# Editing a minibinder against a PARP-type domain-containing protein

The target is a PARP-type domain-containing protein from Candidatus Rokubacteria bacterium.

Target sequence: MRLACVRSPVATCEATMNQESLRLLIRHKIQDGRLPHDSLTRVWSTASDGETCDACDTILAKDQMLMEGMTLAPGRKPLQLHVRCFQVWDHERRTA

Starting binder sequence: MKEFKERKDAPILLELDEEEEVLRIRMNYNGRILEEEIPKKYVKGKINEIALEFFELYMEYVLNGIKNAYELFEKKVRELIKKYQ

This is the structural model for those sequences.
């Protein structure tokens, strides 16, 4: 993925700042155990009904597609994330 | 609201079946169901990456509202499956 803020001639940096802040928050949550290190064994995507994203702690807008999943520990609450947050989490957990 | 969409009607569902040693992929789009399997040995811990790839196909070919795009979507899904064979 390029720095795809290319609607203008230059890649804008607002998305870059948000990306760095999000990346650090997610890495911190993995280190604290609030987000899993482990790979998911079930993953699904569906439209939000107003859930709160487990990564950035903001609300998933109604009808926005989100990623959900479970680890090997059945009976645990599924992880619920913005698609963007899911991508960042998956990357960070692999490098942590 | 707490009810998880771990259901056959979820647009995209991937499940690693340890007993059968396959990753099951089920997609439900506008009354159509597509079911595929990838041998676990080709997944190699990449279930999240695989899920995102199917999600991107779903967004591009189903949610973008391209008329009659379902056959193209299914073709792209099968092409993606071959990547993991």
């Amino acid at each position: 993925m390029r720095l795809a803020c290319v609607r203008s001639p230059v890649a804008t940096c607002e998305a870059t700042m948000n990306q760095e802040s999000l990346r650090l928050l997610i890495r911190h949550k993995i280190q604290d155990g609030r987000l899993p290190h482990d790979s998911l064994t079930r993953v699904w995507s569906t439209a939000s009904d107003g859930e709160t994203c487990d990564a950035c702690d903001t609300i998933l807008a109604k009808d926005q597609m989100l990623m959900e999943g479970m680890t090997l520990a059945p009976g645990r609450k599924p992880l619920q994330l913005h698609v963007r947050c899911f991508q960042v989490w998956d990357h960070e957990r692999r490098t942590a | 609201m707490k009810e998880f969409k771990e259901r056959k009607d979820a647009p995209i569902l991937l499940e690693l079946d340890e007993e059968e040693e396959v990753l099951r992929i089920r997609m439900n789009y506008n009354g159509r169901i597509l079911e595929e399997e990838i041998p676990k040995k080709y997944v190699k811990g990449k279930i999240n990456e695989i899920a995102l790839e199917f999600f991107e196909l779903y967004m591009e070919y189903v949610l973008n509202g391209i008329k009659n795009a379902y056959e193209l979507f299914e073709k792209k899904v099968r092409e993606l499956i071959k990547k993991y064979q």

Nothing here is measured in a laboratory; all structures and binding effects are computed predictions.

## I12→M

Q: Can you tell me how binding shifts, if at all, with I12→M?

A: Predicted binding shifts upward. In the binder's first strand, isoleucine rests against target S45. Methionine keeps the backbone hydrogen bond to S45 but reaches target W44 and M67, nonpolar partners that probably suit its flexible side chain. This candidate becomes the parent.

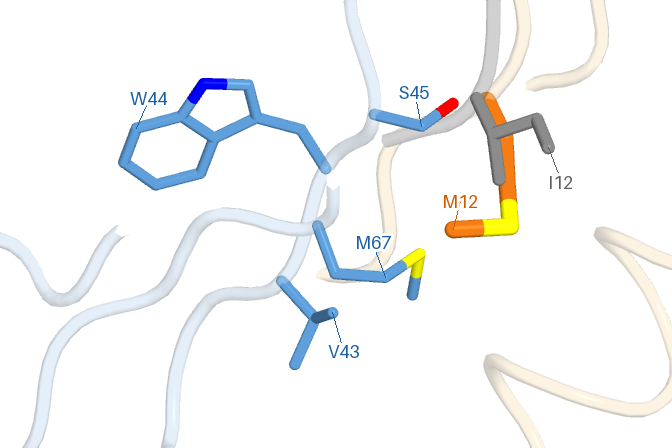
I12→M near target W44, S45 and M67, with the old side chain gray, the new one orange and target residues blue. Each close-up shows one of several predicted models, with close polar atoms joined by dashes; the text follows the consensus of the predictions, so the two can differ.

## I47→T

Q: Is binding impaired by I47→T?

A: Yes, it is predicted to weaken. In the binder's second helix, isoleucine contacts target L40, T41 and V43. Threonine hydrogen-bonds to target S39 and L40 but loses T41 and V43, so the new bonds apparently cannot replace the lost packing. The edit is dropped.

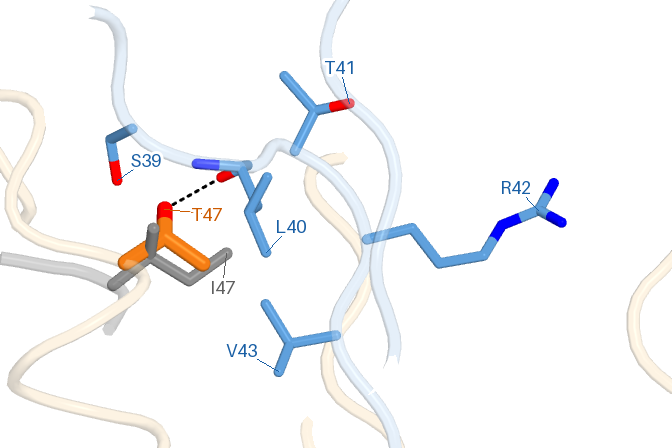
I47→T near target S39, L40, T41 and V43.

## L14→R

Q: What is the expected binding outcome of L14→R?

A: Probably greatly diminished binding, so the parent stays. Binder L14, in the first strand, pairs its backbone with target V43. A long, charged side chain may fit poorly beside that valine, but the candidate yields no reliable complex to inspect.

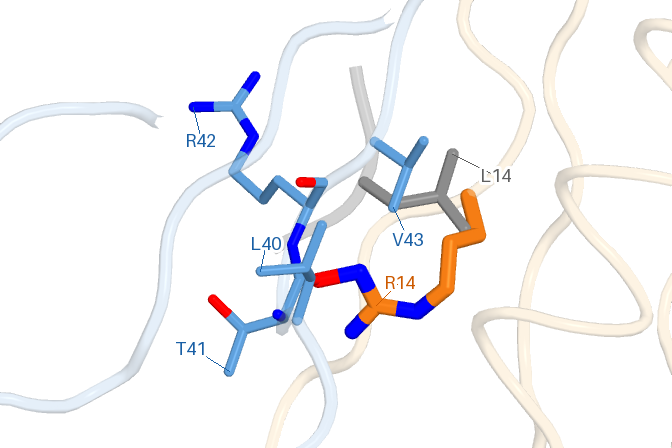
L14→R near target T41, R42 and V43.

## L14→F and N48→L

Q: What impact do L14→F and N48→L have on binding strength?

A: Predicted strength decreases sharply. Binder F14 keeps the backbone bond to target V43 and adds packing there. In the second helix, binder L48 loses asparagine's hydrogen bond to target D90 and its contacts with target L40 and W89. Binder M12 also leaves target W44. Neither edit can be blamed alone, and both are dropped.

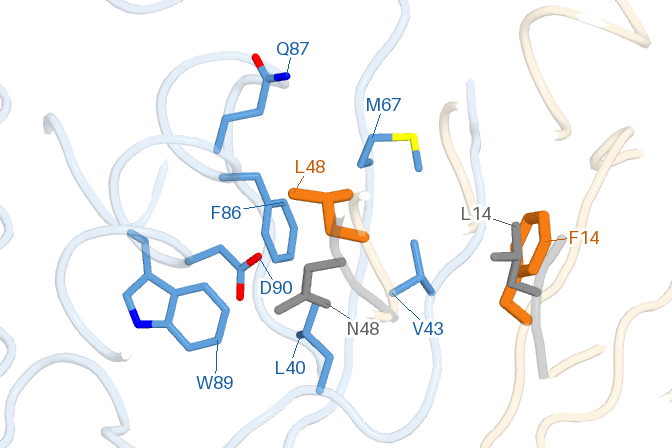
N48→L and L14→F near target V43, F86 and D90.

## M12→Q, L14→S and N48→Y

Q: What do you predict for target engagement with M12→Q, L14→S and N48→Y?

A: Probably much weaker engagement, and the parent stands. Two nonpolar binder strand residues turn polar, while a bulky ring replaces the asparagine bonded to target D90. Any of these could matter, but the model cannot place this binder with confidence.

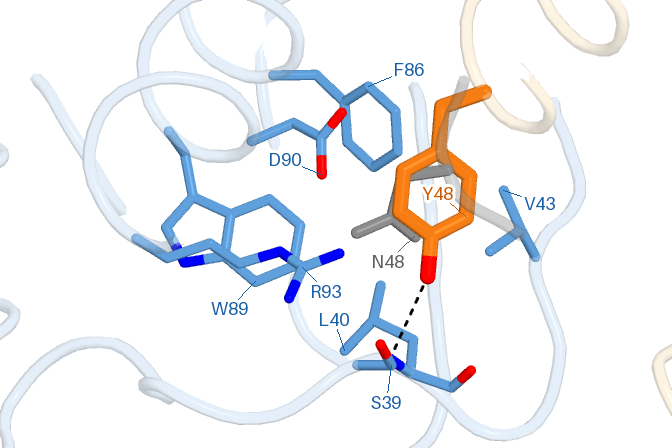
N48→Y near target L40, F86, W89 and D90.

## P11→S, N48→M and F55→Q

Q: How does binding shift, if at all, with P11→S, N48→M and F55→Q?

A: It shifts far downward in the prediction. Binder loop residue 11 trades contact with target M65 for hydrogen bonds to target S45. Binder M48 packs broadly but loses the hydrogen bond to target D90. In the second helix, binder Q55 bonds to S45 but leaves target M65 and V83. The gains apparently fall short of the losses, and no edit is kept.

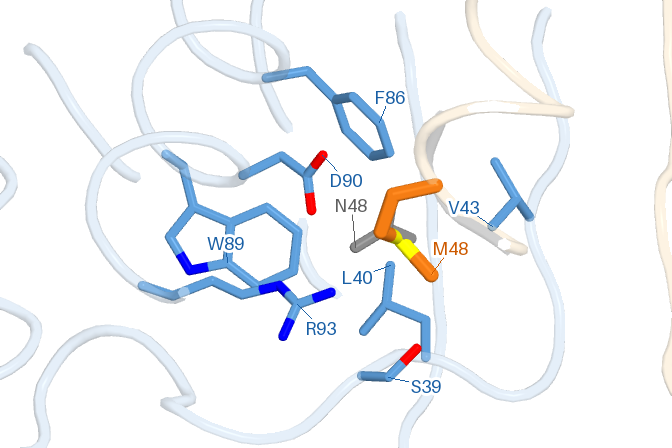
N48→M near target S39, L40, F86, W89 and D90.

## M12→H, L16→N and N48→V

Q: Is binding impaired by M12→H, L16→N and N48→V?

A: Yes, severely, according to the prediction, so the parent remains. In the parent, binder M12 meets target W44 and M67, and binder L16 pairs with target T41. Both become polar, and valine cannot supply N48's side-chain hydrogen bond. Without a dependable structure, the cause stays uncertain.

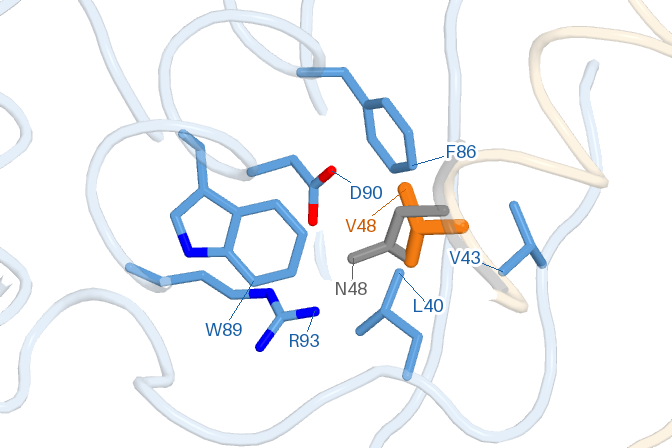
N48→V laid onto the parent's pose, near target L40, F86 and D90.

## M1→N and E3→F

Q: What is the expected binding outcome of M1→N and E3→F?

A: Probably improved binding. Neither original residue holds a steady target contact, nor does the new N1. Binder F3, in the first helix, now lies against target R42 and W44, whose flat groups suit an aromatic ring. That is a plausible explanation, though the edits are not tested separately. Both enter the parent.

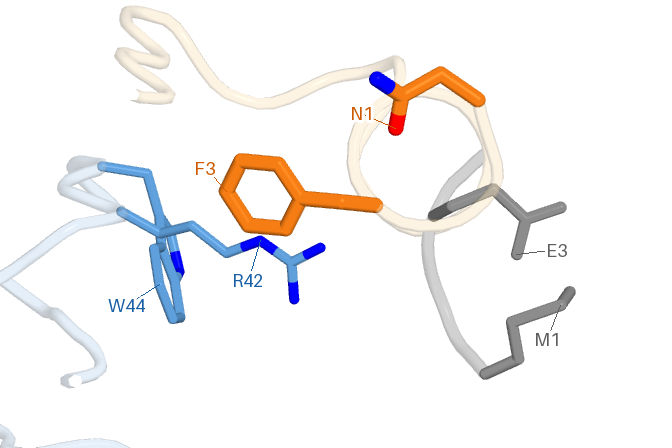
E3→F and M1→N with target R42 and W44, the old binder laid onto the new pose.

## R7→Y and L14→Y

Q: How do R7→Y and L14→Y affect binding strength?

A: Computed strength decreases greatly. Binder Y7, in the first helix, retains arginine's contact with target W44. Binder Y14 keeps its backbone bond to target V43 and adds packing, but binder M12 loses target W44 and M67. The new rings may disturb the strand's fit. Both are discarded.

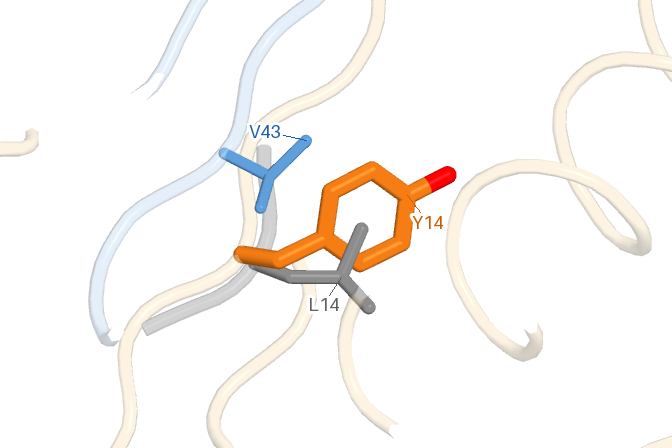
L14→Y beside target V43.

## L63→Q

Q: What consequence do you predict L63→Q has for target engagement?

A: Probably little change. Binder residue 63, late in the second helix, loses target M65, but binder M59 picks up that contact, perhaps compensating. The parent keeps leucine.

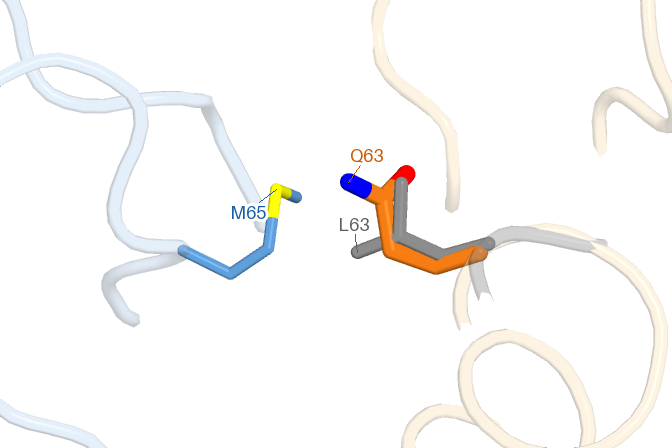
L63→Q with target M65.

## R7→K and E15→D

Q: Could you say how binding shifts, if at all, with R7→K and E15→D?

A: Modelled binding shifts steeply downward, although both charges are conserved. Binder K7 loses arginine's packing against target W44. In the strand, the shorter binder D15 keeps the salt bridge to target R42 but packs against W44 instead of R42. Shape seems to matter here as well as charge. The parent is unchanged.

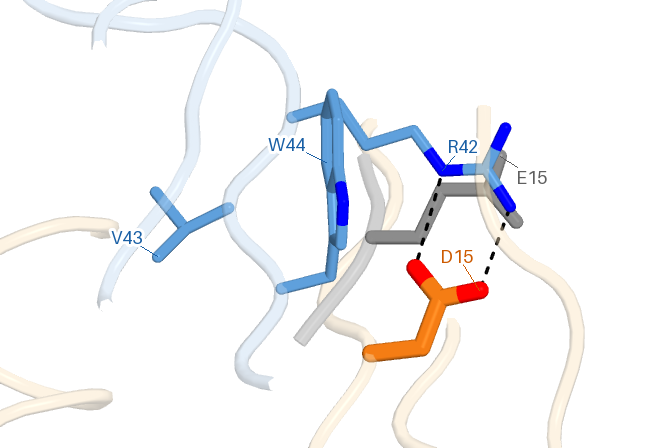
E15→D near target R42 and W44, the old binder laid onto the new pose.

## M12→I and N48→Q

Q: Is binding impaired by M12→I and N48→Q?

A: No, predicted binding is roughly preserved. Binder residue 12 reverts to isoleucine and gives up target W44 and M67. Binder Q48 exchanges the hydrogen bond to target D90 for bonds to target S39 and R93. Another neutral amide thus seems acceptable, and may offset the reversion. Neither edit is adopted.

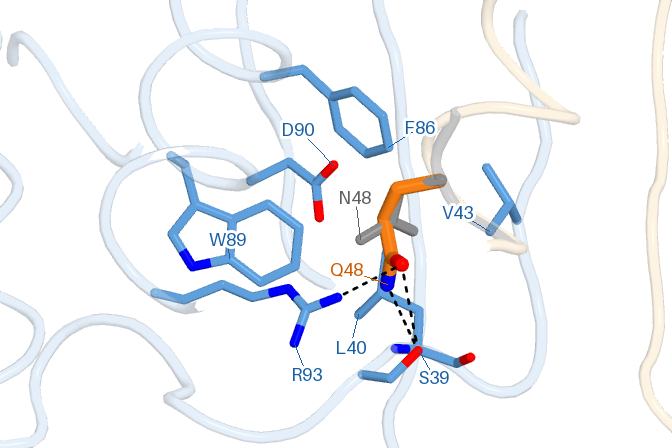
N48→Q near target S39, D90 and R93.

## E15→T and L16→N

Q: What binding outcome is expected from E15→T and L16→N?

A: Probably much diminished binding. Binder T15 still touches target R42 but cannot form the salt bridge, and binder R7 now sits near that like charge. Binder N16 keeps its contacts with target T41, while binder F3, M12 and I47 each lose packing. The missing negative charge may contribute. Both edits are dropped.

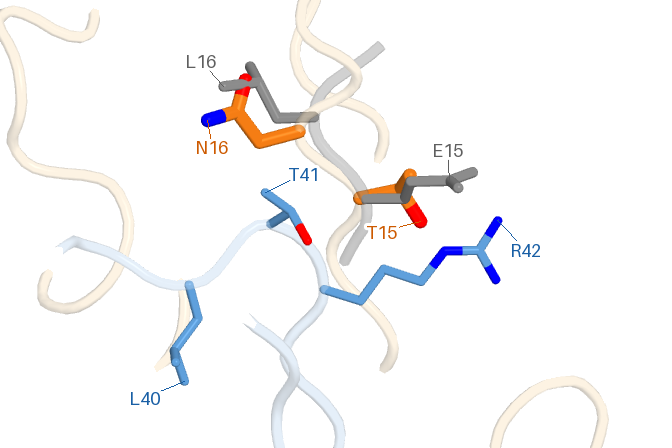
E15→T and L16→N near target T41 and R42.

## P11→L

Q: What is the impact of P11→L on binding strength?

A: Predicted strength decreases. The binder's loop proline only grazes target S45 and M65, whereas leucine forms a backbone bond to S45 and rests against M65. However, binder M12 moves from target W44 to S45, so proline's rigidity may help position the strand. Proline stays.

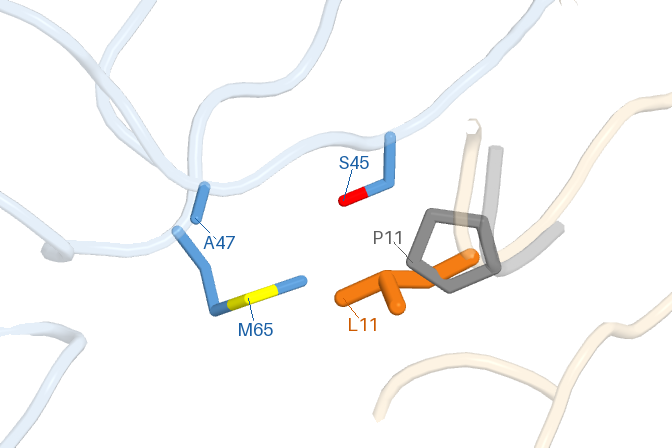
P11→L near target S45, A47 and M65.

## F3→I, F55→N and A69→G

Q: What do you predict for engagement with F3→I, F55→N and A69→G?

A: Probably no real change. Binder I3 loses target R42 and W44. Binder N55 hydrogen-bonds to target S45 but leaves target M65 and V83, while binder residue 69, in the third helix, has no steady contact either way. Binder Y58 and M59 take up M65, though the contacts do not fully explain the tolerance. The parent is retained.

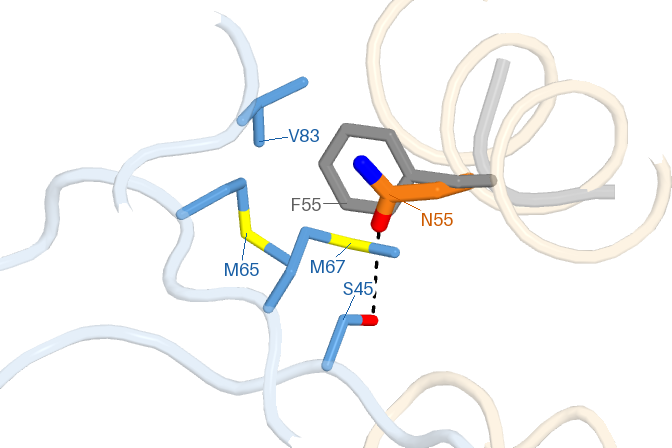
F55→N near target S45, M65, M67 and V83.

## R7→V, A10→S and I47→W

Q: How does binding shift, if at all, with R7→V, A10→S and I47→W?

A: Predicted binding shifts far downward, and no edit is kept. In the parent, binder R7 meets target W44, binder loop residue A10 brushes target S45, and binder I47 fits against target L40, T41 and V43. Tryptophan may be too bulky there, but no trustworthy complex emerges to show it.

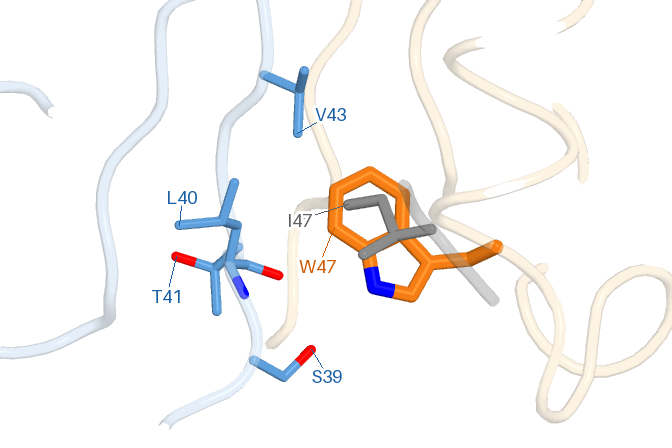
I47→W laid onto the parent's pose, near target L40, T41 and V43.

## N48→R

Q: Is binding impaired by N48→R?

A: Yes, modelled binding is heavily impaired. Arginine replaces the binder's hydrogen bond to target D90 with a salt bridge, but brings its positive charge close to target R93 and R94. Repulsion probably outweighs the attraction. Asparagine stays.

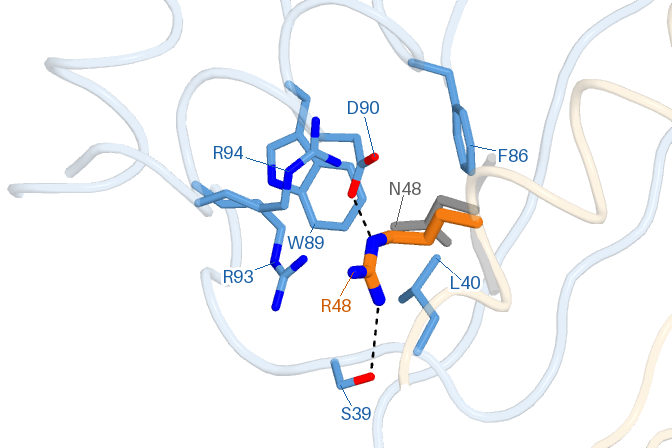
N48→R near target D90, R93 and R94.

## L13→A, E49→R and F55→V

Q: What is the expected binding outcome of L13→A, E49→R and F55→V?

A: Probably improved binding. Binder A13, in the strand, largely gives up target W44. In the second helix, binder R49 removes a negative charge near target D90 while scarcely touching it, and binder V55 keeps only target M67. Binder M12 and L14 gain packing against target V43, although binder I47 loses target T41 and V43, and M12 loses M67. Less repulsion and a resettled strand may both help, but no edit is isolated. All three are kept.

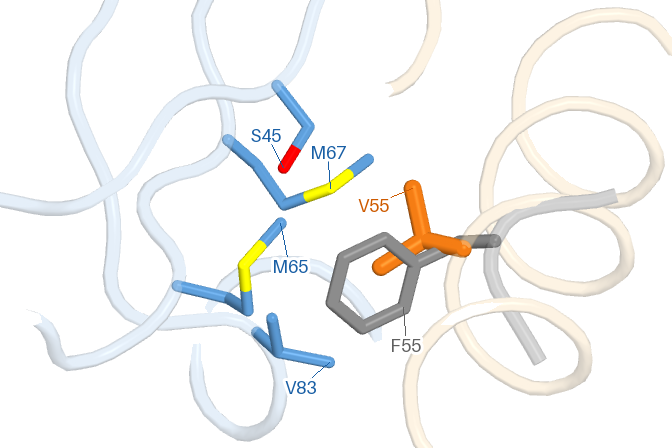
F55→V near target S45, M65, M67 and V83.

## The resulting design

This last candidate is the best overall, with far better predicted binding than the start. It carries M1→N, E3→F, I12→M, L13→A, E49→R and F55→V.

Final sequence: NKFFKERKDAPMALELDEEEEVLRIRMNYNGRILEEEIPKKYVKGKINRIALEFVELYMEYVLNGIKNAYELFEKKVRELIKKYQ

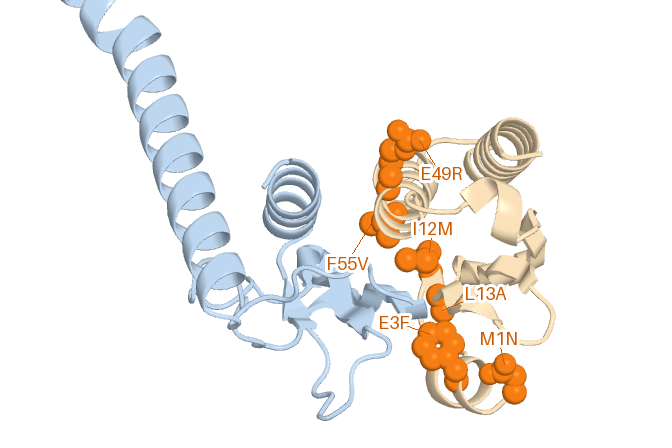
The final complex, with the target pale blue, the binder pale orange and side chains that differ from the start as orange spheres.

## What this target wants

The predictions favor a binder strand whose residues 12, 14 and 16 pair with the backbone of target S45, V43 and T41. Their preferred version has proline at 11, methionine at 12, leucines at 14 and 16, and glutamate at 15 facing target R42. Binder F3 and R7 cover target W44, although F3 is replaceable in one combination.

In the binder's second helix, they favor isoleucine at 47 and a neutral amide at 48, beside target L40, F86 and D90. Binder L52 meets target F86 and Q87, and largely nonpolar residues at 55, 58, 59 and 63 cover target M65, M67 and V83. Position 55 need not be large, and 63 tolerates glutamine.

They argue against arginine at binder 14 or 48, threonine at 47 and leucine at 11. Less certainly, because those edits come in groups, they also disfavor aromatic rings at 14, nonpolar residues at 48, replacing glutamate at 15, and a negative charge at 49 beside target D90.